Changes to a minibinder against UPF0102 protein F960_02398

The target is UPF0102 protein F960_02398 from Acinetobacter.

Target sequence: MTKKLGDWGEEKAVNVLKQGGYQVLAQNYFSRYGEIDIIALYEQSLLFIEVKTRSKTGYGSANEVISKSKQSKIIKTALCFLENNPQYSDFACQFDVICIDFYQDVAKKVQQDMSKLIYDLEWVENAFTLDQELFTL

Starting binder sequence: SNPLYTQVMALGGYRIRIRKYPKDPNKFIADLEGEEYLINVEDYKAIYRNAIEAFDEYTKVDSKEEKDRIMKRYAKKILEILEEARRRNQ

The two are predicted to dock like this:
Amino acid sequence: MTKKLGDWGEEKAVNVLKQGGYQVLAQNYFSRYGEIDIIALYEQSLLFIEVKTRSKTGYGSANEVISKSKQSKIIKTALCFLENNPQYSDFACQFDVICIDFYQDVAKKVQQDMSKLIYDLEWVENAFTLDQELFTL
Amino acid sequence: SNPLYTQVMALGGYRIRIRKYPKDPNKFIADLEGEEYLINVEDYKAIYRNAIEAFDEYTKVDSKEEKDRIMKRYAKKILEILEEARRRNQ
């Protein structure tokens, strides 16, 4: 169930990006340091995107914060991507989070038909930034 | 506000920007504080490799003094790459 909802969440994020005119360059991009869920292009910007799929359990859910350890892994993986893709050397870079909240009782009811899953999507641009002493974004 | 249009590496207090060289798709311009170096793809990759290693070490220490030493050490390595590229292009 959690894996199916995680895959569904990434699919929704990709669809929102494409509908917004973003080009998806990669999904589940791996390096020796970690993984980036989605890498996307818009104009002269590279977006390194983490997708969070969570069960919404009440009023006023808190924003999810990416841990410093996870941020470091994402940043190193993004640098690996840039090392291997020099064609983007003049692109701006940003680190985003797409949060997809679904309602737990509805998820149990519609497990067999994901198209009817009720959810909220929040796209947090520049959810974290690279340390200014190493890189400026 | 406007998004950044170029990537900037700030190592040991020096800002390095890398952009495409318009006349040759296999070349890049590395701008170190206004001084430009023509570099090839191998130089580009070596610079990024050093930046990755610097970041990896930087995140493993807490003291400002250790962080500064790491940044200066990798800045020196990158400066050596740039100066070697300049010599090759003479």

All structures and binding effects described here come from computation, and none has been measured.

1. Given Y to F at position 48, the binder's predicted binding drops sharply from that of the starting design. In the binder's second helix, Y48 rests against target L82 and E83. Phenylalanine keeps the ring and lacks only the hydroxyl, yet the variant cannot be placed reliably on the target. The old contacts do not explain so large a loss, and the starting design remains the running best.

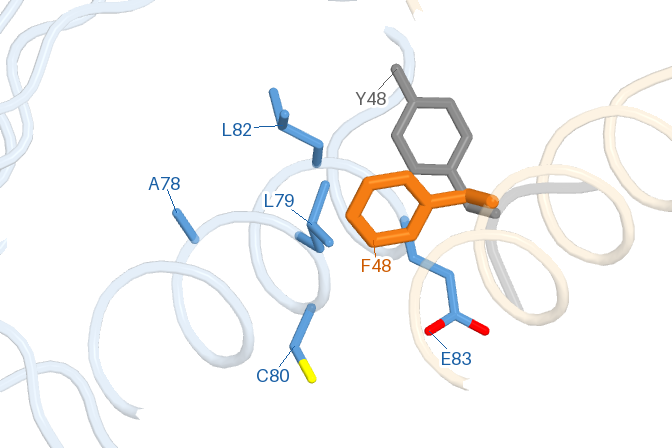
Y to F at position 48, overlaid on the earlier pose near target L82 and E83, with the old side chain gray, the new one orange and target residues blue. The close-ups each come from a single predicted structure, whose polar contacts are dashed; the discussion ignores those that don't recur across predictions.

2. Under R to V at position 49, modelled affinity goes down steeply. Binder R49, also in the second helix, forms a salt bridge with target E83. Valine is short, uncharged and less suited to a helix, so losing the charge pair and weakening the helix could both help explain why no dependable pose emerges.

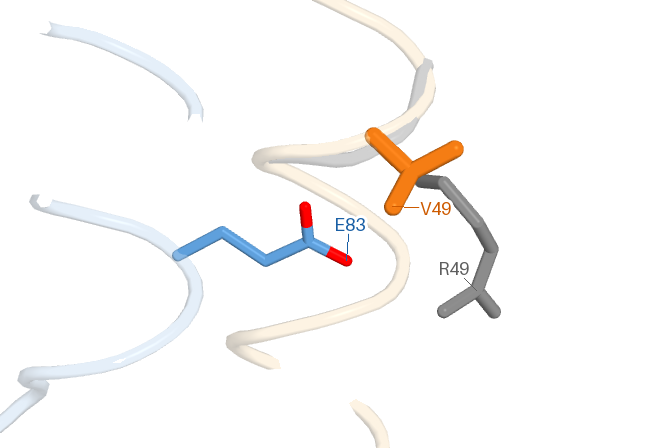
R to V at position 49, overlaid on the earlier pose beside target E83.

3. Combining L to Y at position 4, A to Q at position 10 and F to D at position 28 is predicted to make a far worse binder. In the first helix, position 4 has no steady contact before or after, while Q10 loses the backbone hydrogen bond from A10 to target L134. On the second strand, D28 gives up the ring's packing against target P86. The binder shifts, and its K20 loses target Q87 and D90. No single change can be assigned the blame.

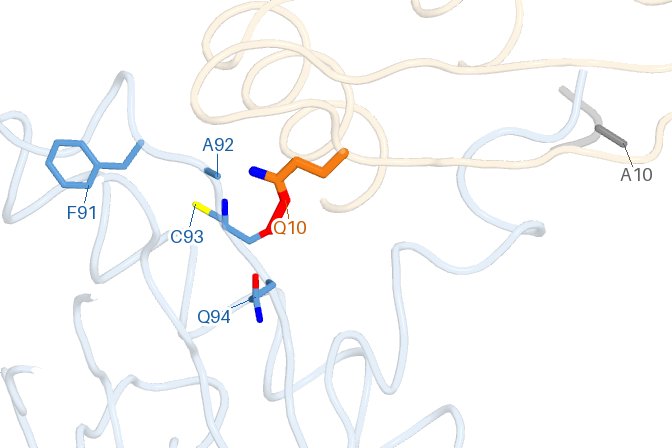
A to Q at position 10, with the old binder overlaid on the new pose near target F91 through Q94.

4. Consider L to V at position 4, Q to E at position 7 and Y to T at position 58. Relative to the running best, computed affinity is greatly lowered, and the binder's placement becomes uncertain. Binder L4 has no steady contact, but Q7 lies against target L82, S89 and C93 and hydrogen bonds to the backbone of target Y88 and F91. Binder Y58 hydrogen bonds to target D131 and E133 and touches L134. Glutamate lacks glutamine's hydrogen bond donor and threonine lacks tyrosine's reach, so either could be responsible.

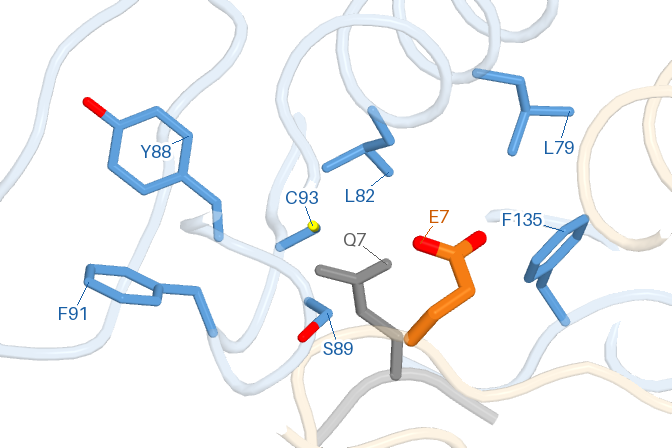
Q to E at position 7, overlaid on the earlier pose near target L82, Y88, S89, F91 and C93.

5. Changing K to M at position 45, R to K at position 49 and D to E at position 56 produces much looser predicted binding. Along the binder's second helix, K45 leans on target E83, R49 forms a salt bridge with it, and D56 pairs with target K76. The variant has no trustworthy pose. Two changes preserve charge but alter geometry, and the third removes a charge near an acidic residue; their effects cannot be separated.

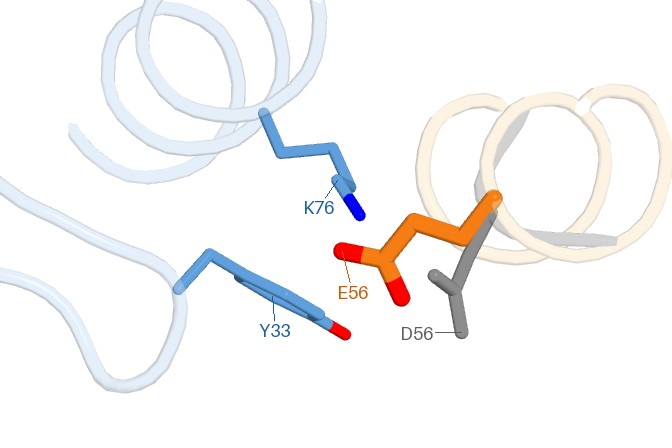
D to E at position 56, overlaid on the earlier pose near target Y33 and K76.

6. The effect of K to Y at position 45 on predicted binding is negative. Where binder K45 packs against target E83, tyrosine only grazes E83 and P86, and binder K20 also stops packing against target Q87. A flexible, positive side chain probably suits the neighborhood of this glutamate better than a neutral ring.

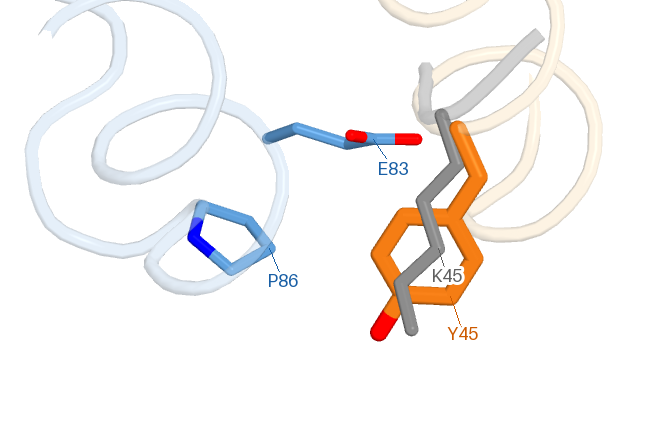
K to Y at position 45 beside target E83 and P86.

7. Given I to E at position 52, modelled binding drops heavily. Binder I52 sits in the middle of the second helix against target Y33, L79 and C80. With glutamate there, no convincing complex forms in the model, probably because burying a charge against this largely nonpolar patch is costly.

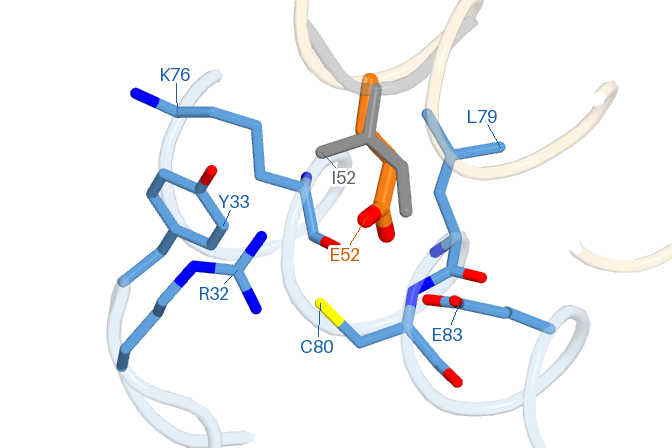
I to E at position 52, overlaid on the earlier pose near target Y33, L79 and C80.

8. Under A to E at position 10, expected affinity goes far down, and no reliable pose remains. Binder A10 meets target L134 through a backbone hydrogen bond, which glutamate could in principle also make. The bond is also lost in the variant carrying glutamine here, so this arrangement may leave little room for a longer side chain.

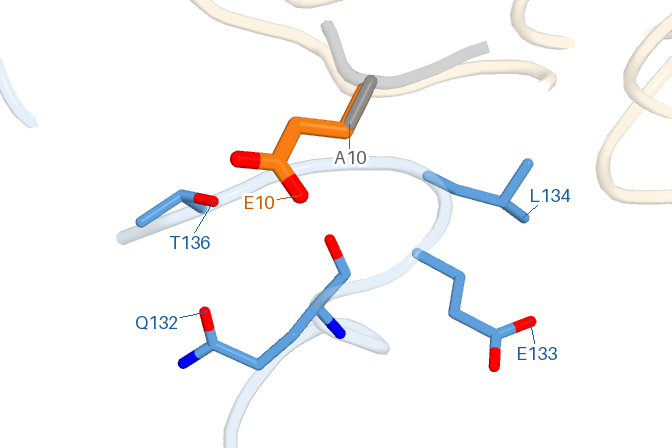
A to E at position 10, overlaid on the earlier pose near target E133 and L134.

9. With F to W at position 55, the prediction is a much worse binder. In the second helix, binder F55 fits among target S72, I75, K76 and L134. The tryptophan variant has no well-defined placement, which suggests that the larger double ring does not fit this site.

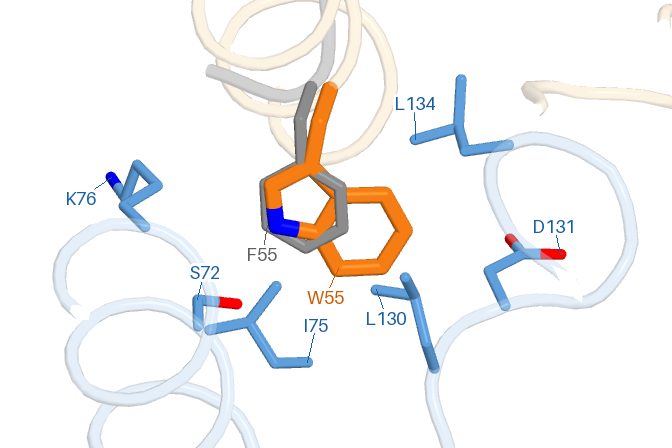
F to W at position 55, overlaid on the earlier pose near target S72, I75, K76 and L134.

10. Consider M to Y at position 9. Relative to the running best, predicted affinity is lowered by a wide margin. Binder M9, in the first helix, lies against target F135, whereas the variant cannot be positioned with confidence. A rigid, bulky ring may be unable to adapt to the space as methionine does.

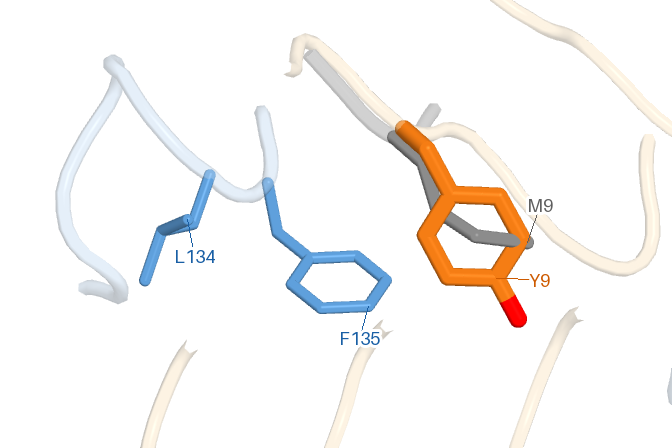
M to Y at position 9, overlaid on the earlier pose near target L134 and F135.

11. Changing N to L at position 2 produces tighter predicted binding than the running best. In the binder's opening loop, N2 has no steady contact, but L2 makes a backbone-to-backbone hydrogen bond with C93 in a target strand. The pose shifts: binder P3 now meets target D90 and F91, and binder L4 reaches target A78. In exchange, binder M9 and A10 release target F135 and L134, and binder K20 loses its salt bridge to target D90. Since the new bond uses only backbone atoms, leucine probably helps indirectly, by favoring a different arrangement of this end of the chain. This variant becomes the running best.

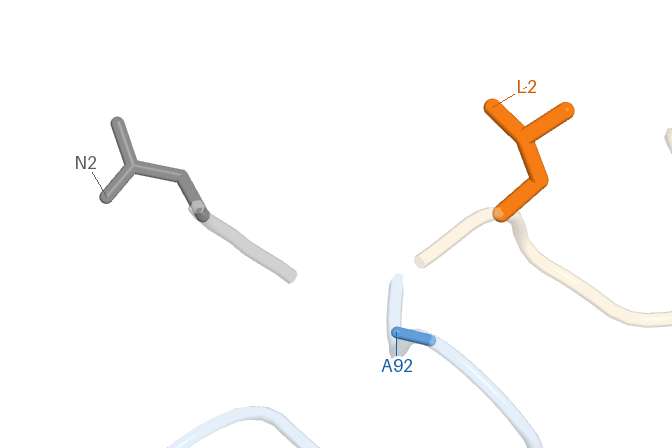
N to L at position 2, with the old binder overlaid on the new pose near target A92.

12. The joint effect of V to L at position 8, Y to F at position 48 and Y to L at position 74 on computed binding is positive. Binder L8 keeps valine's partners, target L79 and L130, and may fill the space more fully. Binder F48 keeps tyrosine's contacts with target L79, L82 and E83, while position 74, in the third helix, stays off the interface. Binder I18 gains a backbone hydrogen bond to target S89. The change at position 48 that is so damaging alone in the starting design is thus tolerated here, perhaps owing to the shifted pose or its companions. None can be credited individually, and all three join L2 in the running best.

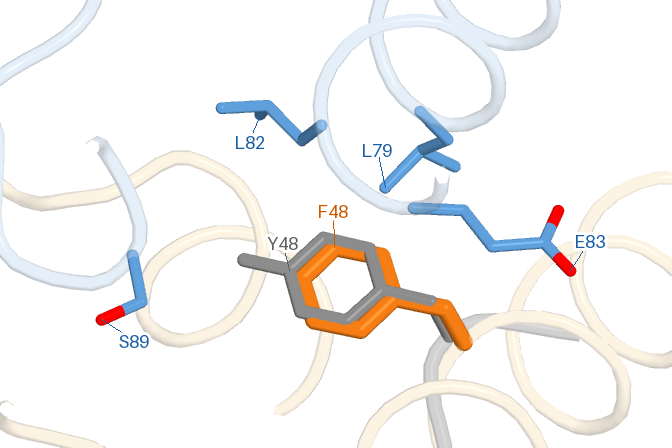
Y to F at position 48 beside target L79, L82, E83 and S89.

13. Given I to P at position 18, F to L at position 55 and Y to H at position 58, predicted binding drops sharply. In the binder's first strand, P18 touches target S89 and D90 but loses the backbone hydrogen bond to S89, plausibly because proline lacks an amide hydrogen and constrains the chain. Binder L55 retains target I75 and K76 but no longer reaches S72. Binder H58 brushes target E133, where Y58 by now has no steady contact. A new hydrogen bond from binder K20 to the backbone of target Q87 evidently does not compensate.

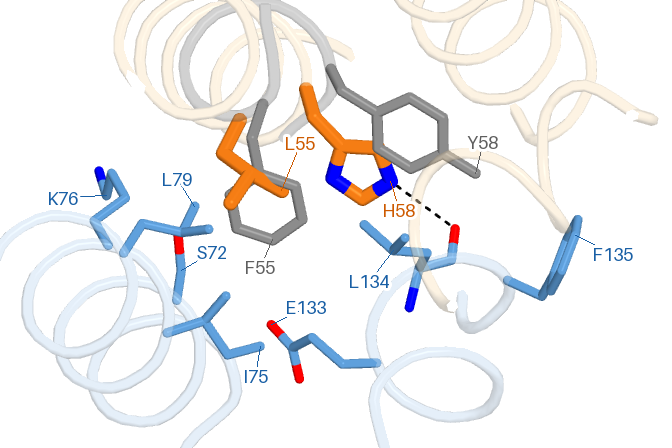
F to L at position 55 and Y to H at position 58 near target S72, I75, K76 and E133.

14. Under Q to V at position 7, L to F at position 8 and K to M at position 67, modelled affinity goes down steeply. Binder V7 cannot make glutamine's hydrogen bond to the backbone of target C93. Binder F8 leaves target L79 and L130 and only skims F135, T136 and L137, while position 67, in the third helix, remains without steady contact. The pose moves, breaking the bonds from binder S1 and L2 to target C93 and parting binder L11 from target L130. The two first-helix changes are the likelier causes.

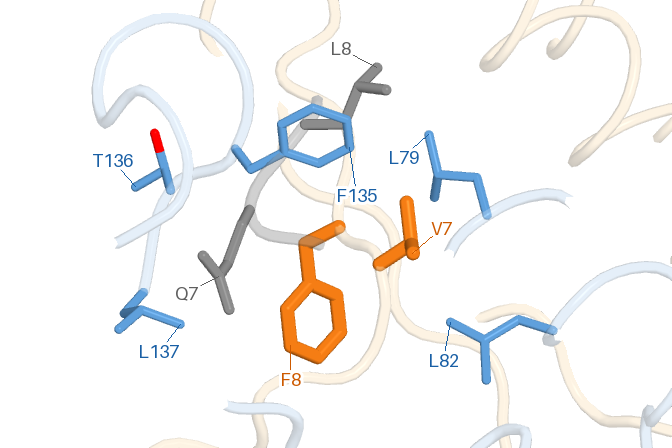
L to F at position 8 and Q to V at position 7, with the old binder overlaid on the new pose near target L79, L82 and F135 through L137.

15. Together, I to L at position 18, F to Y at position 28 and N to R at position 50 are predicted to be roughly neutral. Binder L18 trades the backbone bond to target S89 for faint contact with S89 and D90. Binder Y28 still sets a ring against target P86, position 50 has no steady contact either way, and binder Y44 stops packing on target L82. That the S89 bond can go with little net effect suggests it is not essential. The running best is unchanged.

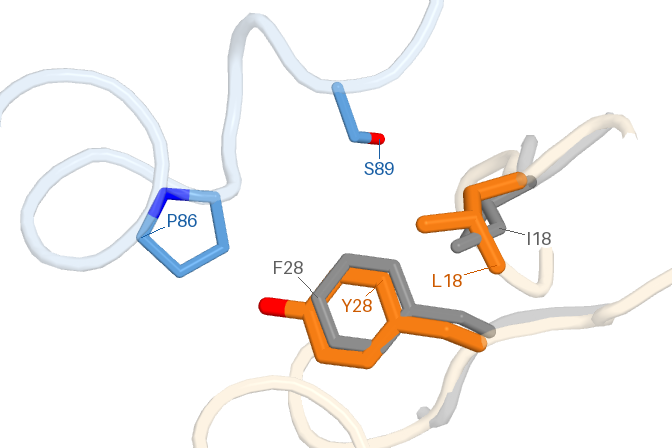
F to Y at position 28 and I to L at position 18 beside target P86 and S89.

16. Consider L to I at position 4, R to K at position 49 and D to G at position 62. Expected affinity is neither clearly raised nor lowered. Binder I4 keeps target L79, L82, C93 and F95, exchanging A78 and L130 for I75. Binder K49 only just reaches target E83, without arginine's salt bridge, and loop position 62 stays off the interface. Binder L11 loses target L130, but binder Y5 gains packing and a hydrogen bond with target S89, which may offset the losses. These changes are not carried forward.

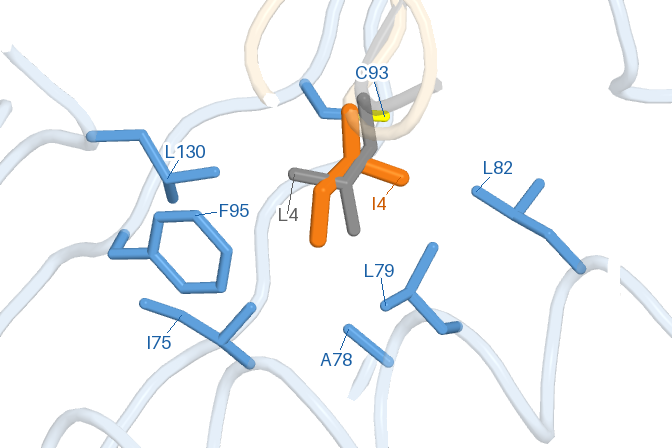
L to I at position 4 among target I75, A78, L79, L82, C93, F95 and L130.

The best design overall is variant 12, which is predicted to bind far better than the start and has a confidently modelled interface. It carries N to L at position 2, V to L at position 8, Y to F at position 48 and Y to L at position 74.

Final binder sequence: SLPLYTQLMALGGYRIRIRKYPKDPNKFIADLEGEEYLINVEDYKAIFRNAIEAFDEYTKVDSKEEKDRIMKRLAKKILEILEEARRRNQ

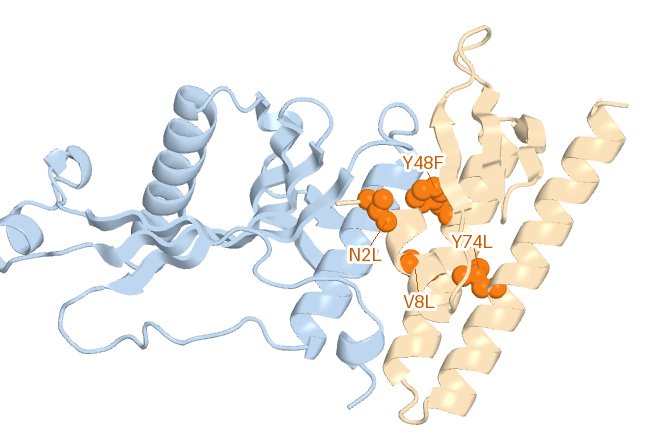
The final complex, with the target pale blue, the binder pale orange and side chains that differ from the start as orange spheres.

The predictions favor a binder that hydrogen bonds to the backbone of target C93, here through S1, L2 and Q7, and covers the neighboring nonpolar surface with aliphatic side chains. Binder L4, L8 and L11 between them cover target L79, L82, F95 and L130, and isoleucine appears acceptable at position 4.

Along the binder's second helix, they favor aromatic rings at positions 44 and 48 against target L82 and E83, a nonpolar residue at 52 against target Y33, L79 and C80, and phenylalanine at 55 against target S72, I75 and K76. Complementary charges flank this packing, with binder K45 and R49 at target E83 and binder D56 at target K76. A phenylalanine or tyrosine at binder position 28 covers target P86.

The predictions argue against a negative charge at position 52, tryptophan at 55, tyrosine at 45 and valine at 49. Proline at 18, phenylalanine at 8 and replacement of Q7 are also suspect, though they appear only alongside other changes. Even conservative changes at positions 48 and 49 fare differently in different backgrounds, so each is best judged in the design that will carry it.